Design review of a minibinder for a CBS domain-containing protein

The target was a CBS domain-containing protein from Methylococcales: MLTKIKVSDYMSTTLVTFTESTNIFEAIKTMVKARITSAPVLNETGQIVGIFSERDCMNIAIDATYNQVMGGSVGEYMSSKVVSIKAESSILEVANRFNSSNIRSFPVYDDDGFVGMISRTDVLRAIAAF

The starting minibinder was: SEREEERELAEALLPLLRRIRREARRQGFSEEELRGIAEFFVRLLEENFEDYPNPEELVRRMRRVVREQ

Backbone model:
Amino acid sequence: MLTKIKVSDYMSTTLVTFTESTNIFEAIKTMVKARITSAPVLNETGQIVGIFSERDCMNIAIDATYNQVMGGSVGEYMSSKVVSIKAESSILEVANRFNSSNIRSFPVYDDDGFVGMISRTDVLRAIAAF
Amino acid sequence: SEREEERELAEALLPLLRRIRREARRQGFSEEELRGIAEFFVRLLEENFEDYPNPEELVRRMRRVVREQ
């Protein structure tokens, strides 16, 4: 039953994070090496304050093209609108969140903080295994 | 025309890639890293554009992609 399959069973545990001051080219290099398309941005107390994604890099391209300014940090380009998922949430709950939004991945947290990322592909993999 | 739009997209992409590479080189990234960064932006642009808009339409579509997370 999908209600008993947990997000933590299928999430990616590649724990790449950034800070607001992370250099954008360092962030891009890191995402390419790790083969990820987004990562959470943490403050100094470990709280998620944003998501930096390859889509946010479109604004970098726009700045380079039309404003002739290259921003230097993740904080300048990140999305600060964060929706996070608890590690003990069911796959069904997350499937419903994906169906009701344009969000492509959610950061997953537990009592210890950020523990992974769950994507639409991960949910499909869980459904296919059921 | 469609040929003019295709030329306009190509003309926008090359300066963008050159500027990104120039800035990353100024910051001390290696040539291999510069290729990786450039390839990242080419893939990002290709995956988010199915037609060949003029430069202004290119920017408009890029901003739309960012907005529609």

All structures and binding effects described here are computed predictions rather than measurements, and they may be mistaken.

The first candidate made the changes Q27V, I37M and Q69L to the starting design, and its predicted binding was much weaker. Binder Q27 had hydrogen-bonded to target N23 and, like binder I37, rested against target F25. The binder's terminal Q69 had made a backbone hydrogen bond to target I103. Valine cannot supply glutamine's side-chain hydrogen bond, which may have mattered, but the candidate gave no reliable complex to inspect.

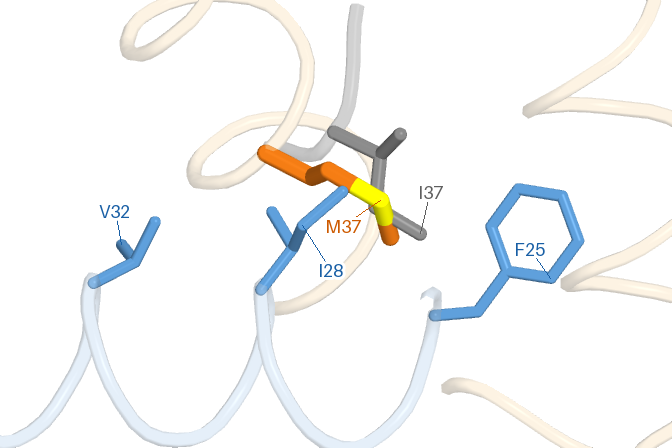
I37M is shown near target F25, I28 and V32, with the old side chain gray, the new one orange and target residues blue. Dashes in these pictures mark polar contacts in a single prediction; only those that persist from model to model count as bonds in the text.

With E47A, N48Y, M62R and E68F, predicted binding was weaker than for the starting design. Alanine removed the binder's negative charge beside target E54, but the salt bridge from binder R43 to E54 also disappeared. Binder Y48 still touched target M58, and F68 found no lasting contact. In the third helix, binder M62 had packed against target M58, A61 and I62, whereas arginine reached only I62. A charged side chain probably suited that nonpolar patch poorly.

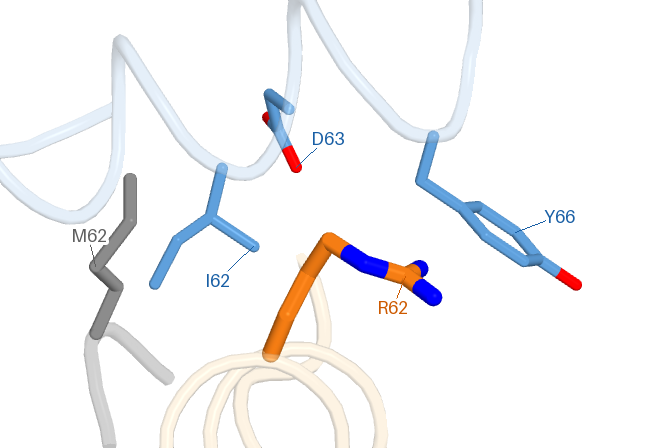
M62R is shown near target I62, D63 and Y66, with the old binder overlaid on the new pose.

Combining L16H, F29M, E33W and R63M made predicted binding much weaker. Binder L16 had touched target A61, F29 had lain against target F25 and E26, E33 had formed a salt bridge with target K29, and R63 had leaned on target I62. No dependable pose emerged. Losing both an aromatic ring and a charge pair around the binder's first loop is a plausible cause.

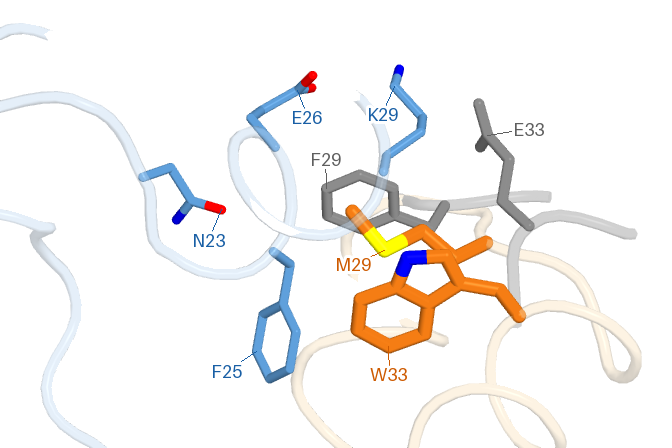
E33W and F29M are shown near target N23, F25, E26 and K29, with the variant overlaid on the earlier pose.

A candidate carrying E23D, F41M, E47K and E56S also had much weaker predicted binding. Binder E23 had packed on target F25 and M70, and F41 had covered target I28, C57, I60 and A61. Shortening the first and removing the ring of the second may have loosened the fit. Binder E56 had only grazed target Y66. Lysine at binder position 47 could in principle pair with target E54, but the complex was too uncertain to tell.

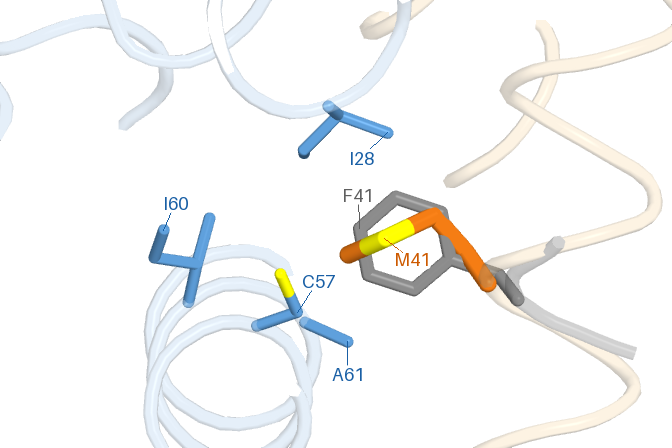
F41M is shown with target I28, C57, I60 and A61.

The pair V59W and R63F left predicted binding far weaker. Both binder positions, in the third helix, had touched target I62, and V59 had also met target Y66. The large rings may not have had room there, although without a trustworthy pose this remains a guess.

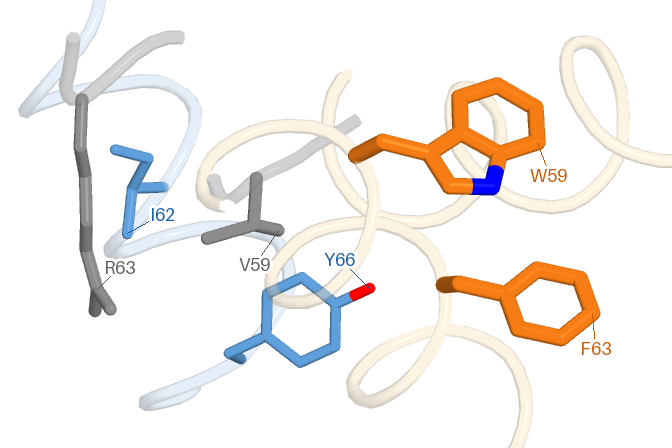
V59W and R63F are shown near target I62 and Y66, with the variant overlaid on the earlier pose.

E33D and R64E together gave stronger predicted binding, and this candidate became the best design so far. The shorter aspartate in the binder's second helix kept the packing and salt bridge with target K29, while nearby binder F29 gained contacts with target N23 and K29. Binder position 64 had no consistent target contact before or after. The loop may have settled closer to the target, but neither change was tested alone.

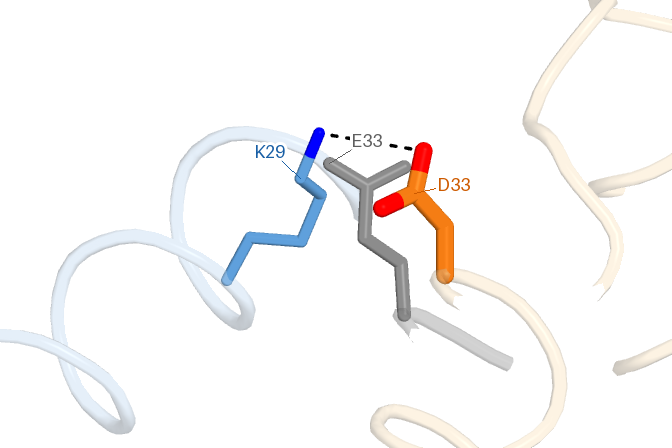
E33D is shown with target K29.

On that new base, D33A, F40Y, R43T and R63L weakened predicted binding greatly. Alanine could not keep the salt bridge to target K29. Binder F40 had sat among target I28, V32, E54 and C57, a largely nonpolar site where an added hydroxyl may be hard to accommodate. Binder R43 had lacked a stable contact in this base, and R63 had touched target I62. The candidate could not be placed reliably on the target.

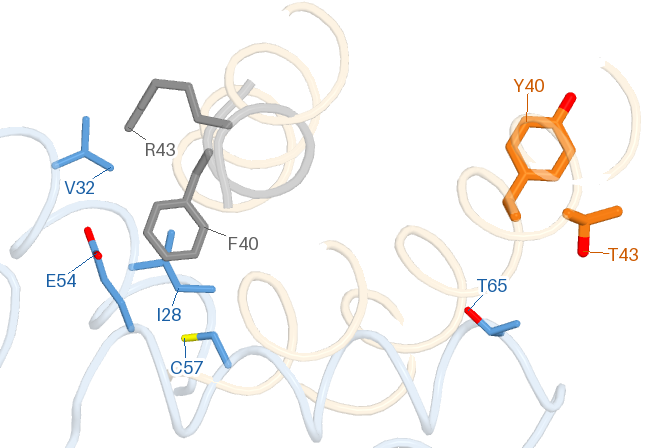
F40Y and R43T are shown with target I28, V32, E54, C57 and T65, with the variant overlaid on the earlier pose.

Predicted binding was much weaker with L16I, A24W, M62L and Q69D. Binder A24 had lain directly against target F25, so tryptophan may have crowded that ring. The other changes reshaped binder side chains that had met target A61 (L16), target M58, A61 and I62 (M62), and target R55 (Q69). No convincing complex was available to separate their effects.

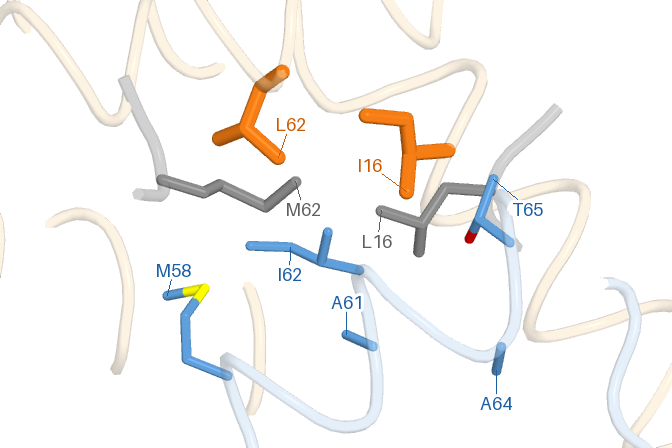
L16I and M62L are shown with target M58, A61, I62, A64 and T65.

R3E and E68N, near opposite ends of the binder, left predicted binding about the same and were not kept. Binder position 3 engaged the target in neither form, and asparagine gave up only a glancing contact with target R55. A few contacts elsewhere vanished, including that of binder F29 with target N23, so that contact was apparently dispensable.

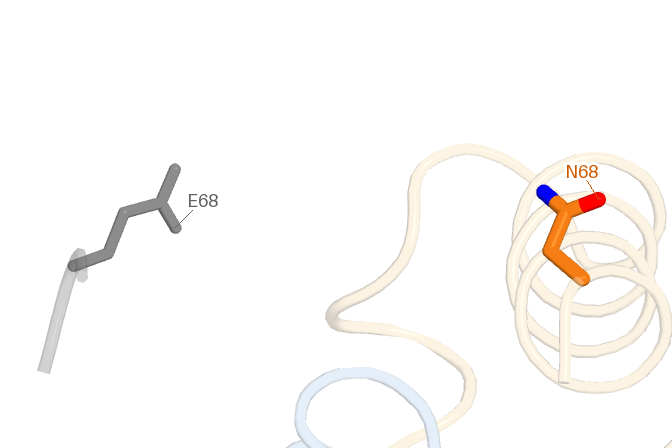
E68N is shown with the old binder overlaid on the new pose and no target residue close enough to draw.

The set L16I, R19Y, F29R and Q69W produced far weaker predicted binding. Binder I16 touched target T65 as well as A61. Y19 kept target A64 and reached M70 but lost arginine's hydrogen bond to target N67, and W69 lost target R55. Binder R29 gained a hydrogen bond to target N23 and a salt bridge to E26. However, the pose shifted, and binder I20, F41 and V59 lost packing against target A64, I60 and T65, respectively. The new polar bonds apparently did not make up for the altered fit.

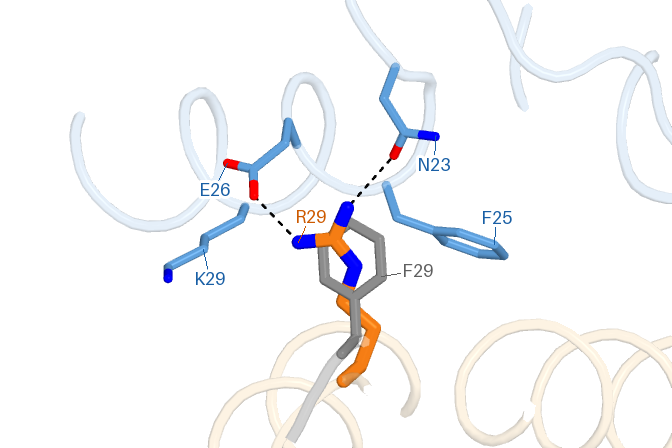
F29R is shown with target N23, F25, E26 and K29.

With A12K, E46A, P55K and E56A, predicted binding became stronger, and all four were carried into the best design so far. None of these binder positions held a consistent target contact before or after. Elsewhere, binder D33 gained a salt bridge to target K33 and I37 reached target I28, while binder R19, I20 and F29 shed some packing. The contacts do not directly explain the gain, which may have come from altered charge or helix stability.

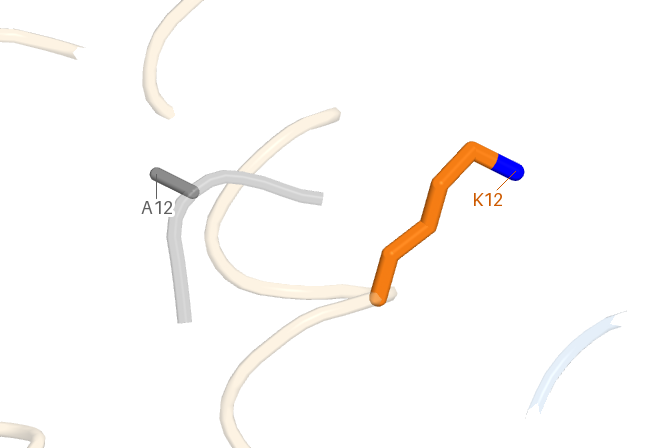
A12K is shown with the old binder overlaid on the new pose and no target residue close enough to draw.

I37M, F40Y and F41E, all in the second helix, sharply weakened predicted binding. The three original binder residues had converged on target I28, with I37 also touching target F25, F40 spanning target M31, V32, E54 and C57, and F41 meeting C57. No reliable pose remained. Burying a glutamate in such hydrophobic surroundings would be costly, though the other two changes had also appeared in much weaker predictions.

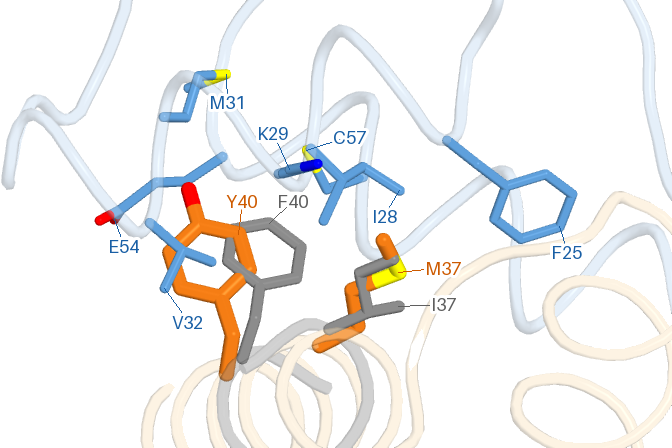
F40Y and I37M are shown with target F25, I28, K29, M31, V32, E54 and C57.

A candidate with L16Y, F29I and R43Q showed much weaker predicted binding, and its placement was uncertain. Binder L16 had fitted against target A61, where tyrosine may be too large. Isoleucine removed the flat ring that binder F29 had presented to target F25, E26 and K29. Binder R43 had only brushed target E54.

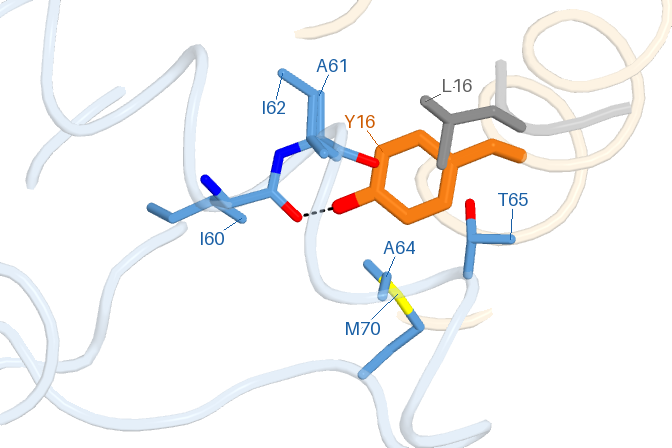
L16Y is shown with target I60, A61, I62, A64, T65 and M70.

E5A and A56E made little difference to predicted binding and were not adopted. Neither binder position engaged the target in either form. Since A56E reversed an earlier change, alanine there was probably not essential to the earlier gain, unless E5A masked its loss.

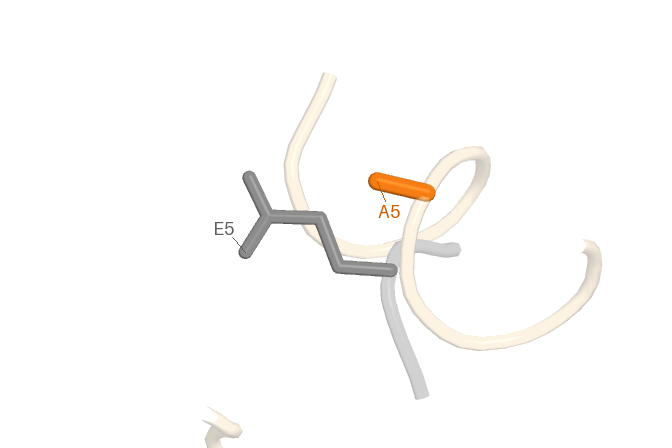
E5A is shown with no target residue close enough to draw.

Predicted binding grew stronger with L17M, R19L and F49L, which all entered the best design so far. In the first helix, binder R19 had touched only target M70, whereas leucine packed against target A64, Q68, V69 and M70. Binder I37 also gained target K29 and F41 gained target A61, while E23 lost target M70. Binder positions 17 and 49 had no regular target contact before or after. Leucine's fit against this mostly nonpolar patch is the most visible explanation, but it was not isolated.

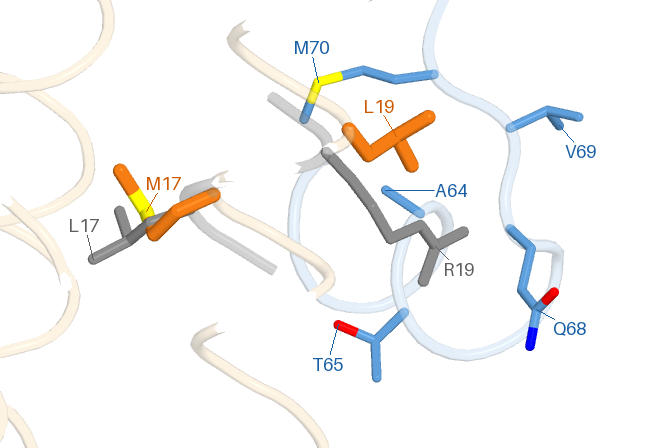
R19L and L17M are shown with target A64, T65, Q68, V69 and M70.

L16E, L19Y, I37Y and F40W led to much weaker predicted binding and no credible pose. Glutamate put a charge where binder L16 had met target A61. The other changes enlarged binder side chains already packed against the target: L19 at A64 and the Q68 to M70 loop, I37 at F25, I28 and K29, and F40 between V32 and C57. Both charge burial and crowding may have contributed.

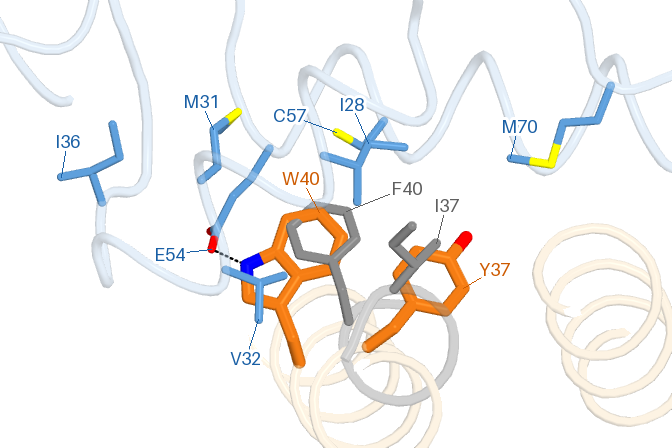
F40W and I37Y are shown with target I28, M31, V32, I36, E54, C57 and M70.

For L19P, E23M and L45F, predicted binding was far weaker. Binder M23 added target A64 and M70 to its contact with F25, and F45 added target A61 to M58. Binder P19, however, kept only target A64, and binder K12, L16 and I20 lost target T65, A61 and M70, respectively, although I20 picked up A61. Proline disrupts helical hydrogen bonding and may have distorted the first helix.

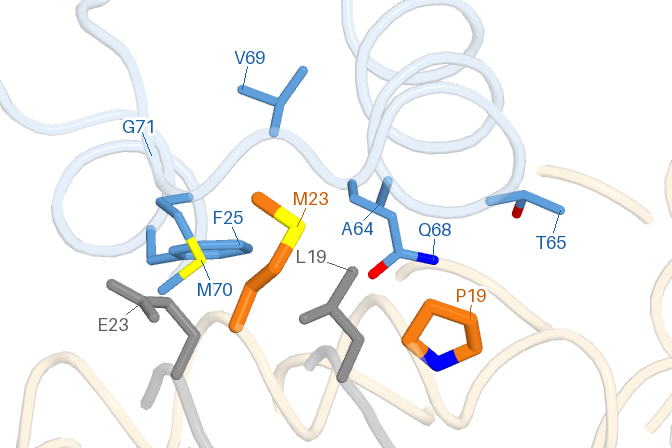
E23M and L19P are shown with target F25, A64, T65, Q68, V69, M70 and G71.

The best design overall carried A12K, L17M, R19L, E33D, E46A, F49L, P55K, E56A and R64E. Its predicted binding was much stronger than that of the starting design, and its interface was modelled with confidence.

Its sequence was: SEREEERELAEKLLPLMRLIRREARRQGFSEEDLRGIAEFFVRLLAENLEDYPNKAELVRRMREVVREQ

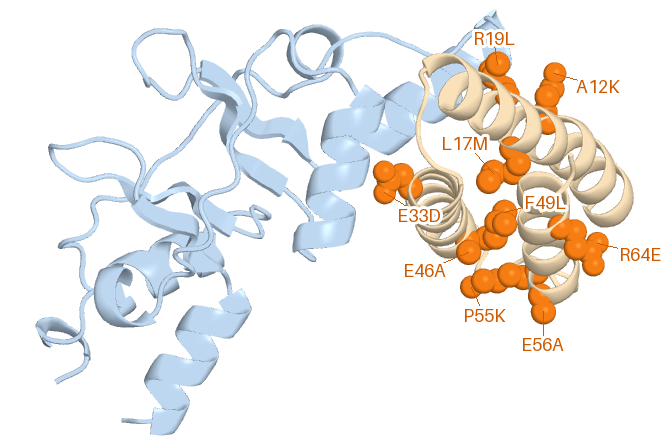
The final complex is shown with the target pale blue, the binder pale orange and side chains that differ from the start as orange spheres.

The predictions favor a mostly hydrophobic face built from the binder's first two helices and the loop between them. At its center, binder I37, F40 and F41 surround target I28, the two phenylalanines also reach target C57, and binder L44, L45 and N48 cover target M58. Target F25 is enclosed by binder E23, a small A24, Q27, an aromatic F29 and I37. Leucines suit binder position 16, against target A61, and position 19, against target A64 and the Q68 to M70 loop, with binder I20 also on M70.

At the rim, the predictions favor an acid at binder position 33 for target K29 and K33, binder Q27 for a hydrogen bond to target N23, and binder R43 for a salt bridge to target E54. Binder E47 remains near that same acid, but neither candidate that replaced it improved predicted binding.

The predictions argue against charges on the nonpolar face, bulkier rings at binder positions 16, 24, 37 and 40, loss of phenylalanine at 29 or 41, and proline within the first helix. Because changes always came in groups, these are patterns across candidates, and no single residue's contribution was established.